Scientist: The target is UDP-N-acetylglucosamine transferase subunit ALG13 from Hymenoptera: MTLIKKKIFVTVGTTKFDELIKTVLSSEVLEILSSKGYNEIILQIGKTLFIPNCTPRYGFVNIEYFNLNANITKYIENTDLIISHAGAGSILDASENKKDLIVVANQSLMDNHQLELAEELYKNKHLYYCTCETLLNTIQTMNFAELKPFVNYKSKHIAKLIDKIMGFSF

The starting nanobody, numbered sequentially along its chain, is: DVQLVESGGGLVQPGGSLRLSCVASGFRLQSYFVGWVRQAPGKGLEWVSEIGLGGLAYYADSVKGRFAISRDNAKNTLYLQMNRLKPEDTAVYYCARGENTKPEYVYAGQGTQVTVSS

Modelled complex:
Amino acid sequence: MTLIKKKIFVTVGTTKFDELIKTVLSSEVLEILSSKGYNEIILQIGKTLFIPNCTPRYGFVNIEYFNLNANITKYIENTDLIISHAGAGSILDASENKKDLIVVANQSLMDNHQLELAEELYKNKHLYYCTCETLLNTIQTMNFAELKPFVNYKSKHIAKLIDKIMGFSF
Amino acid sequence: DVQLVESGGGLVQPGGSLRLSCVASGFRLQSYFVGWVRQAPGKGLEWVSEIGLGGLAYYADSVKGRFAISRDNAKNTLYLQMNRLKPEDTAVYYCARGENTKPEYVYAGQGTQVTVSS
Repeated sequence: MTLIKKKIFVTVGTTKFDELIKTVLSSEVLEILSSKGYNEIILQIGKTLFIPNCTPRYGFVNIEYFNLNANITKYIENTDLIISHAGAGSILDASENKKDLIVVANQSLMDNHQLELAEELYKNKHLYYCTCETLLNTIQTMNFAELKPFVNYKSKHIAKLIDKIMGFSF
Repeated sequence: DVQLVESGGGLVQPGGSLRLSCVASGFRLQSYFVGWVRQAPGKGLEWVSEIGLGGLAYYADSVKGRFAISRDNAKNTLYLQMNRLKPEDTAVYYCARGENTKPEYVYAGQGTQVTVSS
């Protein structure tokens, strides 16, 4: 019997969000993710001096990180689950590629408009949205089969939010 | 053990103001969507307002511009400032919380009565 193992991409974009990186790499989170069939994780850790422990553990055979990359699209395309800060670019890239997505709010940074997009998509059942404190519970209780696909900007309200975040005027 | 305890309701004349409070225990308000729903006599539940993880406030059209939701994370307390009250605002007001994987509310307090009457 052959098991197909799944990959995770974690991204904080160009920001510093060490709490998310540490939370995802905790034994509790890695163990539950492994039990759900994930065994590879790649982390974009942003502008930070923190160096994560990448020793294979808790069922993960590959743990890698990088700080910054101008093009993260290949990482999104090559993984099955995205765990992202509330960056509109990452959210839209994951949605366009129809990837399972968890958005984690950085409550130390109060960027209202990008959080508004994540919250609207969550309310419409397109993604999961949480904090570092609640990430483990979210992973434990999530079911992506219950979510609705978000393709094309079919909601006028969501389209206006995206335009505002990306700098398009109306 | 999740608990939500509302207070601050009462009888007020049209055009008046009230401030509702909801003290939460068993969880931190900033980690969940929390908000207010109301039930007028003989009616179903009506969503009023909510505040998200980042502190963004959302309102039903019927209260927009008159009501203001806020939270005090240090006191773990949610507020609803209600201004320019109308007889149509008469209801039991409930503080409510969802889960991280469901946008629907699954916890509510006991409610506090607001009566707007001449």

All structures and outcomes here come from computed predictions, with no measured affinities behind them.

In the first round, does Gly52Tyr in the binder's CDR2 improve binding?

Colleague: No, it is a large predicted regression. Gly52 only grazes the target's Glu119, and the tyrosine variant cannot be placed on the target with confidence. There may be no room for a bulky ring against that helix. The starting design remains the parent sequence.

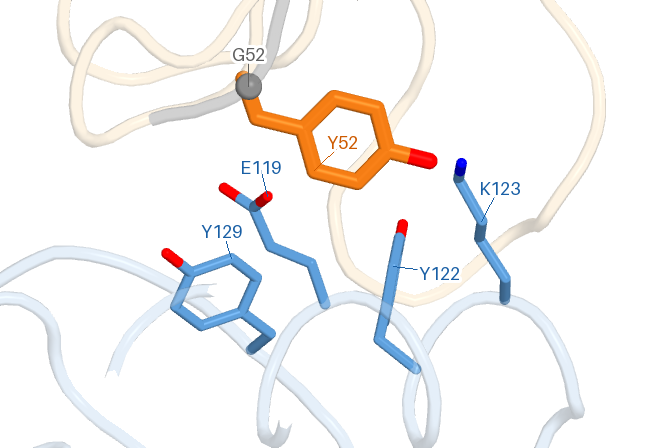
Gly52Tyr is shown with the old residue in gray, the new one in orange, and target residues Glu119, Tyr122, Lys123 and Tyr129 in blue. Only one of the repeated predictions is pictured each time, with dashes for its possible hydrogen bonds; only those that persist from model to model count as bonds in the text.

Scientist: Would Glu99Asp, in CDR3, outcompete the parent sequence?

Colleague: Plausibly not; they look evenly matched in the predictions. Either residue makes a backbone hydrogen bond with the target's Tyr122, which may be why shortening the acidic side chain matters so little. Glu99 stays.

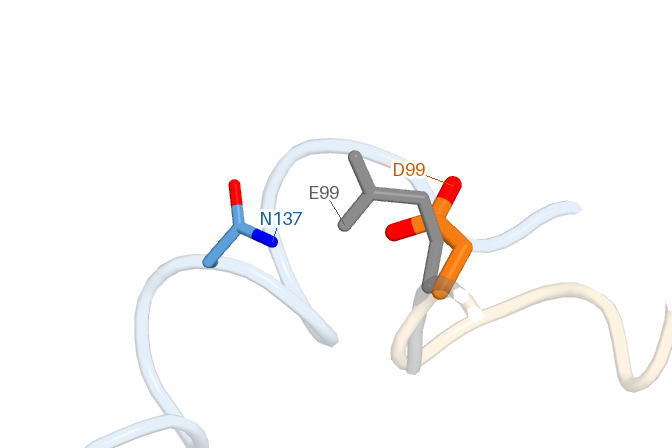
Glu99Asp is shown with target residue Asn137.

Scientist: Is Leu56Ser, in CDR2, an upgrade or a downgrade?

Colleague: A predicted downgrade, so leucine stays. Leu56 lies against the target's Asn112, Leu115 and Glu116, along one face of a helix, whereas the serine variant has no reliable bound arrangement. A small polar side chain probably cannot replace the nonpolar cover that leucine gives this surface.

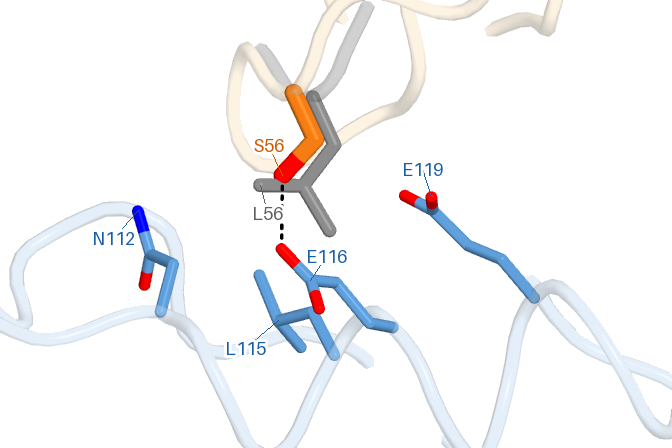
Leu56Ser is shown with target residues Asn112, Leu115, Glu116 and Glu119.

Scientist: What does Ser31Ala, in CDR1, do to binding?

Colleague: Predicted binding is essentially unchanged, and the mutation is not kept. Serine hydrogen bonds to the target's Glu133, while alanine merely brushes it and the nearby Gln107, Thr131 and Thr134. That bond alone seems to be worth little, perhaps because water can take its place.

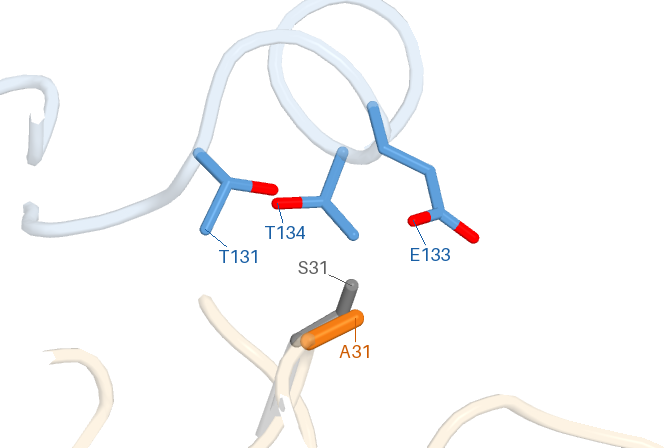
Ser31Ala is shown with target residues Thr131, Glu133 and Thr134.

Scientist: Does Pro103Phe, in CDR3, represent an improvement?

Colleague: Yes, a predicted improvement, and it joins the parent sequence. Proline rests against the target's Tyr122 and Lys125. Phenylalanine keeps both and also reaches Tyr128 and Leu147. The binder's Asn100 stops packing against target Thr134, and its Lys102 loses a backbone hydrogen bond to target Tyr122, but the broader aromatic and hydrophobic contact appears to outweigh those losses.

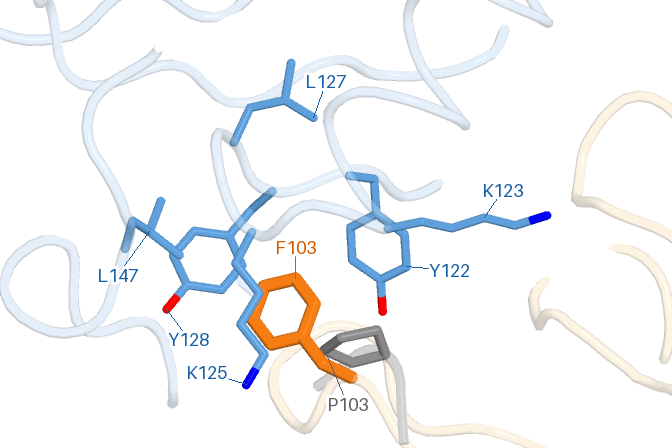
Pro103Phe is shown with target residues including Tyr122, Lys125, Tyr128 and Leu147.

Scientist: Would adding Thr101Phe, in the same loop, beat this new parent sequence?

Colleague: No, it is expected to lose. Threonine nestles among the target's Tyr128, Thr138, Thr141 and Met142, and hydrogen bonds to Thr141. Phenylalanine retains only Tyr128, and the binder's Leu56 also comes away from target Asn112 and Leu115. The site seems to suit a compact side chain with a hydroxyl, so Thr101 stays.

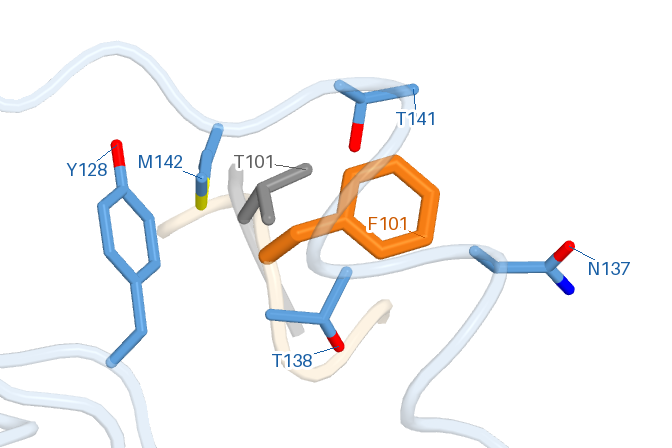
Thr101Phe is shown with target residues including Tyr128, Thr138, Thr141 and Met142.

Scientist: Back in CDR2, is Leu53Trp a step up or down?

Colleague: A long step down in predicted binding, and it is dropped. Leu53 makes backbone hydrogen bonds with the target's Gln107 and Glu119 and sits against the strand residues Tyr129 and Cys130. The tryptophan variant gives no trustworthy placement, so its contacts are unknown. Its much larger ring system may crowd the strand and unseat the loop.

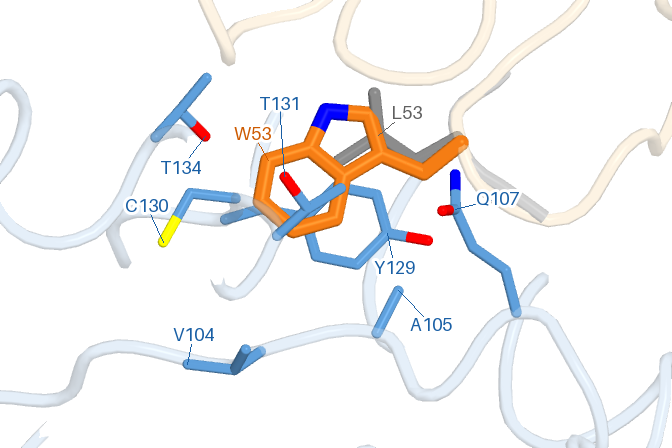
The Leu53Trp variant is laid onto the earlier design's pose, with target residues including Gln107, Tyr129, Cys130 and Thr131.

Scientist: What consequence does Phe103Ile have?

Colleague: Predicted binding becomes weaker, so phenylalanine stays. Isoleucine contacts the target's Lys123 and Lys125 but gives up Tyr122, Tyr128 and Leu147. The binder's Lys102 regains its backbone hydrogen bond to target Tyr122 without making up the difference. Hydrophobicity alone seems insufficient without the ring's reach.

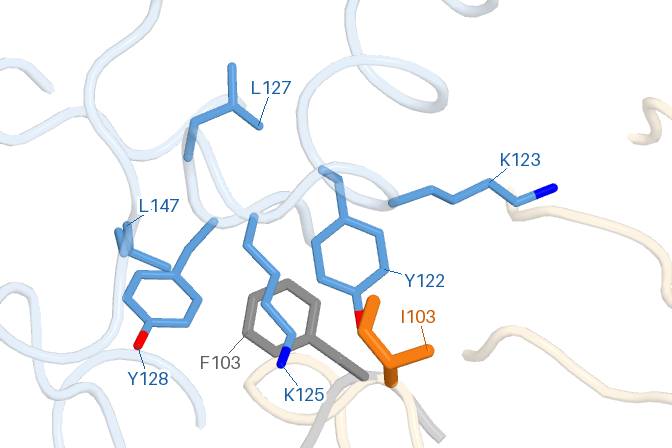
Phe103Ile is shown with target residues including Tyr122, Lys123, Lys125 and Tyr128.

Scientist: Does Phe103Glu improve on the parent sequence?

Colleague: No, the predicted regression is large, and it is discarded. Glutamate loses the ring's packing and only skims the target's Lys125. The binder's Leu56 also separates from target Asn112 and Leu115, and its Glu99 loses the backbone hydrogen bond to target Tyr122. A carboxylate is costly to strip of water and probably suits this largely nonpolar patch poorly.

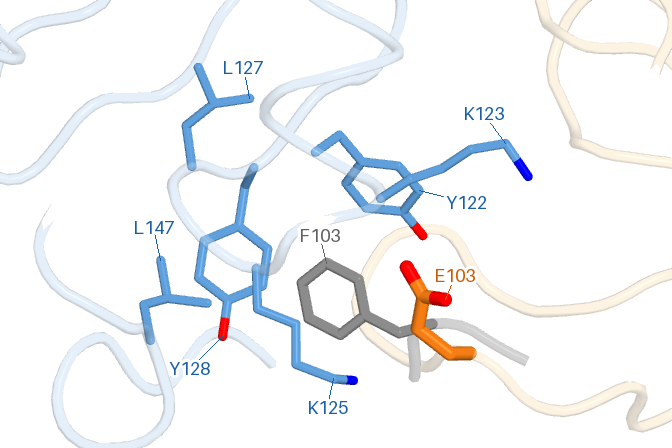
Phe103Glu is shown with target residues including Tyr122, Lys125, Tyr128 and Leu147.

Scientist: Would Phe33Asn, at the end of CDR1, outcompete the parent sequence?

Colleague: No, the predictions have it losing, so Phe33 remains. The ring presses against the target's Glu119, Tyr122, Lys123 and Tyr129, bridging helix and strand, while asparagine hardly reaches Glu119 and Tyr122. The binder's Glu50 also ends up near the like charge of target Glu119, and its Leu56 loses target Leu115. Lost packing and added repulsion could both contribute.

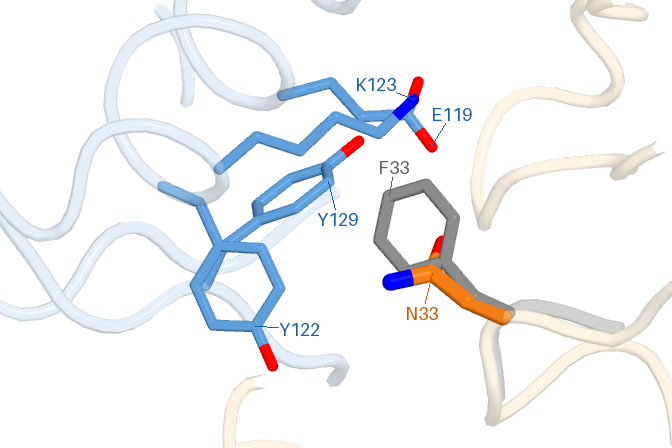
Phe33Asn is shown with target residues Glu119, Tyr122, Lys123 and Tyr129.

Scientist: Is Phe103Val an upgrade or a downgrade?

Colleague: A computed downgrade, leaving the parent sequence as it is. Valine touches the target's Tyr122, Lys123 and Lys125 but seems too short for Tyr128 and Leu147. The binder's Lys102 gains a backbone hydrogen bond to target Tyr122 as its Asn100 loses one, and its Glu104 forms a salt bridge with target Lys125. Those polar gains apparently cannot replace the ring.

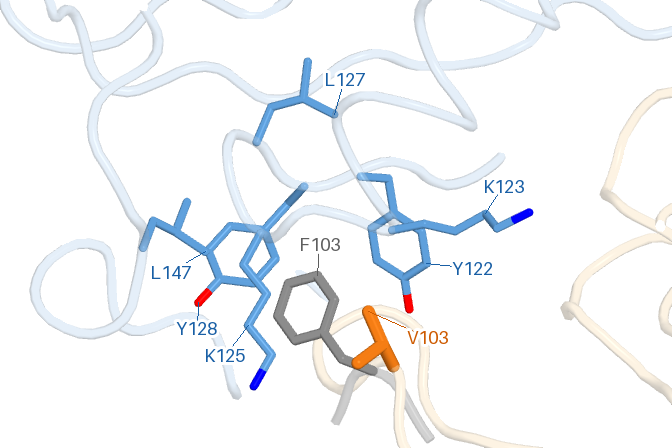
Phe103Val is shown with target residues including Tyr122, Lys123, Lys125 and Leu147.

Scientist: How does Phe103Leu affect binding?

Colleague: Modelled binding weakens, and Phe103 is kept. Like valine, leucine meets the target's Tyr122, Lys123 and Lys125, and the backbone hydrogen bond from binder Lys102 returns. Proline, isoleucine, valine and leucine all miss target Tyr128 and Leu147, which suggests that reaching them is phenylalanine's advantage.

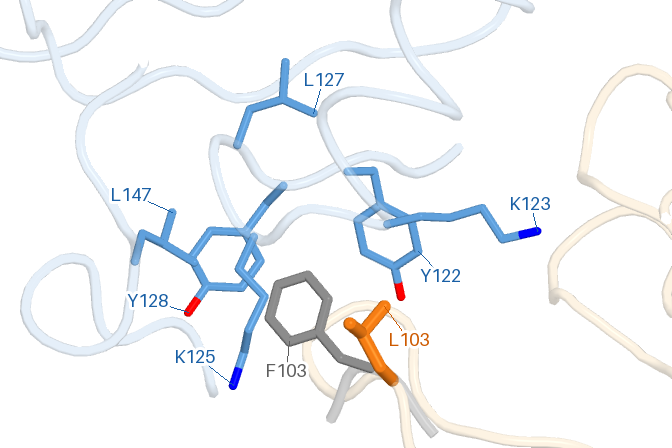
Phe103Leu is shown with target residues including Tyr122, Lys125, Tyr128 and Leu147.

Scientist: Is Asn100Pro, also in CDR3, an improvement?

Colleague: Yes, predicted binding improves, and it is carried forward alongside Phe103. The backbone hydrogen bond with the target's Tyr122 survives. Asparagine's hydrogen bond to target Thr134 gives way to proline packing against Cys130 and Thr138, although the binder's Leu56 loses touch with target Leu115. The nonpolar contact may help, and proline's restricted backbone may also hold the loop in a suitable shape.

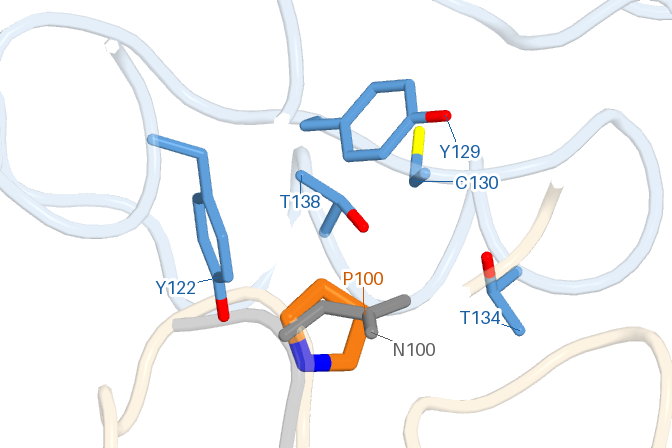
Asn100Pro is shown with target residues including Tyr122, Cys130, Thr134 and Thr138.

Scientist: Would Tyr58Thr, at the edge of CDR2, win against the updated parent sequence?

Colleague: Plausibly not; they are predicted to be about level, and Tyr58 stays. Tyrosine hydrogen bonds to the target's Glu119 and leans on Lys123, while threonine makes only glancing contact with Lys123. The binder's Gly54 also loses its backbone hydrogen bond to target Glu119. The contacts do not explain why these losses cost so little.

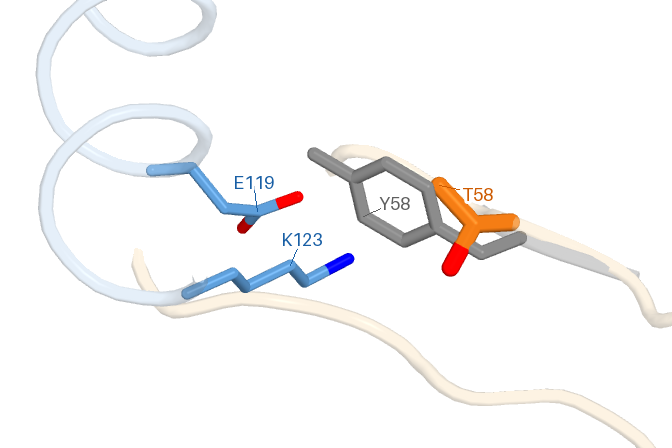
Tyr58Thr is shown with target residues Glu119 and Lys123.

Scientist: Is Ser31Asn, in CDR1, an upgrade or a downgrade?

Colleague: A predicted upgrade, and it enters the parent sequence. Serine engages only the target's Glu133. Asparagine hydrogen bonds to both Thr131 and Glu133 and fits against them and Thr134. Its longer side chain, whose amide can donate and accept hydrogen bonds, seems to span this polar patch as neither serine nor alanine does. The binder's Glu99 loses a hydrogen bond to target Asn137, but the balance remains favorable.

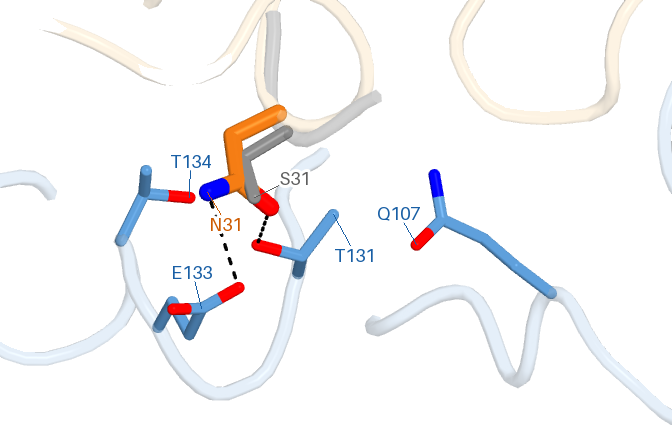
Ser31Asn is shown with target residues Gln107, Thr131, Glu133 and Thr134.

Scientist: With Pro100 and Asn31 now in the binder, what consequence does Phe103Glu have?

Colleague: Predicted binding becomes far weaker, so it is set aside again. In this round glutamate does lie against the target's Lys125 and forms a salt bridge with it. However, the ring's contacts with target Tyr122, Tyr128 and Leu147 vanish, and the binder's Leu56 loses target Asn112. Even a paired charge appears to be a poor trade for that packing.

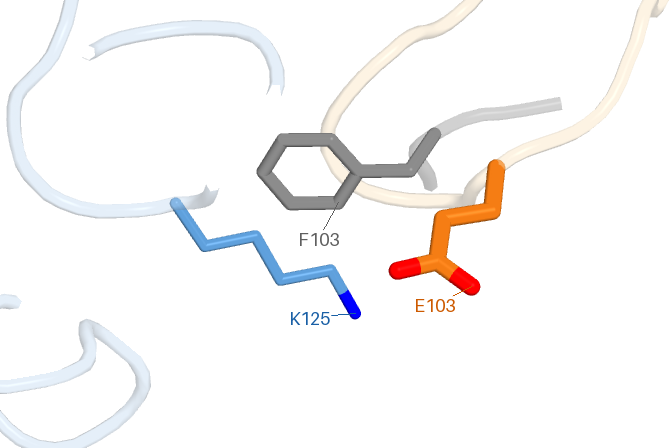
Phe103Glu is shown with target residue Lys125, with the old binder laid onto the new pose.

Scientist: Which design ranks best overall?

Colleague: The one carrying Ser31Asn + Asn100Pro + Pro103Phe. It ranks far above the start in predicted binding, and its interface is modelled with confidence. Its sequence is: DVQLVESGGGLVQPGGSLRLSCVASGFRLQNYFVGWVRQAPGKGLEWVSEIGLGGLAYYADSVKGRFAISRDNAKNTLYLQMNRLKPEDTAVYYCARGEPTKFEYVYAGQGTQVTVSS

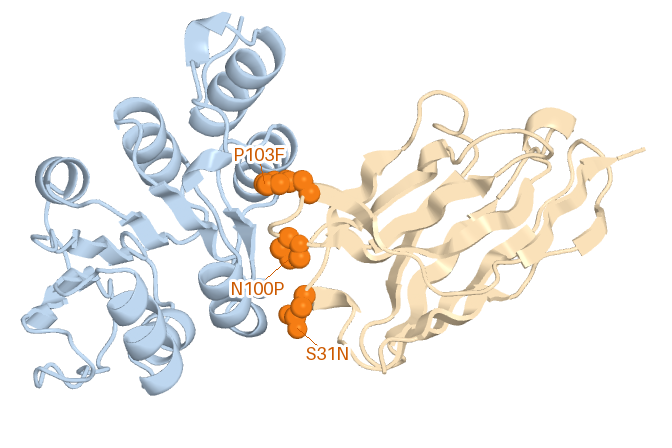
The whole final complex is shown with the target in pale blue, the binder in pale orange, and the side chains that differ from the start as orange spheres.

Scientist: So what does this target want from a binder?

Colleague: In CDR3, the predictions favor an aromatic ring at 103 that reaches the target's Tyr122, Tyr128 and Leu147, and a compact threonine at 101 that hydrogen bonds to target Thr141. They also favor proline at 100, perhaps for loop shape, since only its backbone hydrogen bond persists in the final model.

In CDR1, they favor phenylalanine at 33 between the target's helix and strand, and an amide at 31 for target Thr131 and Glu133. In CDR2, they favor keeping the tiny Gly52, with leucines at 53 and 56 against the target's strand and helix respectively. Binder positions 58 and 99 tolerate the replacements tried.

The predictions argue against bulky rings at binder positions 52, 53 and 101, small polar residues at 33 and 56, and aliphatic side chains or especially glutamate at 103. The evidence is broadest at 103, as most other positions rest on a single substitution.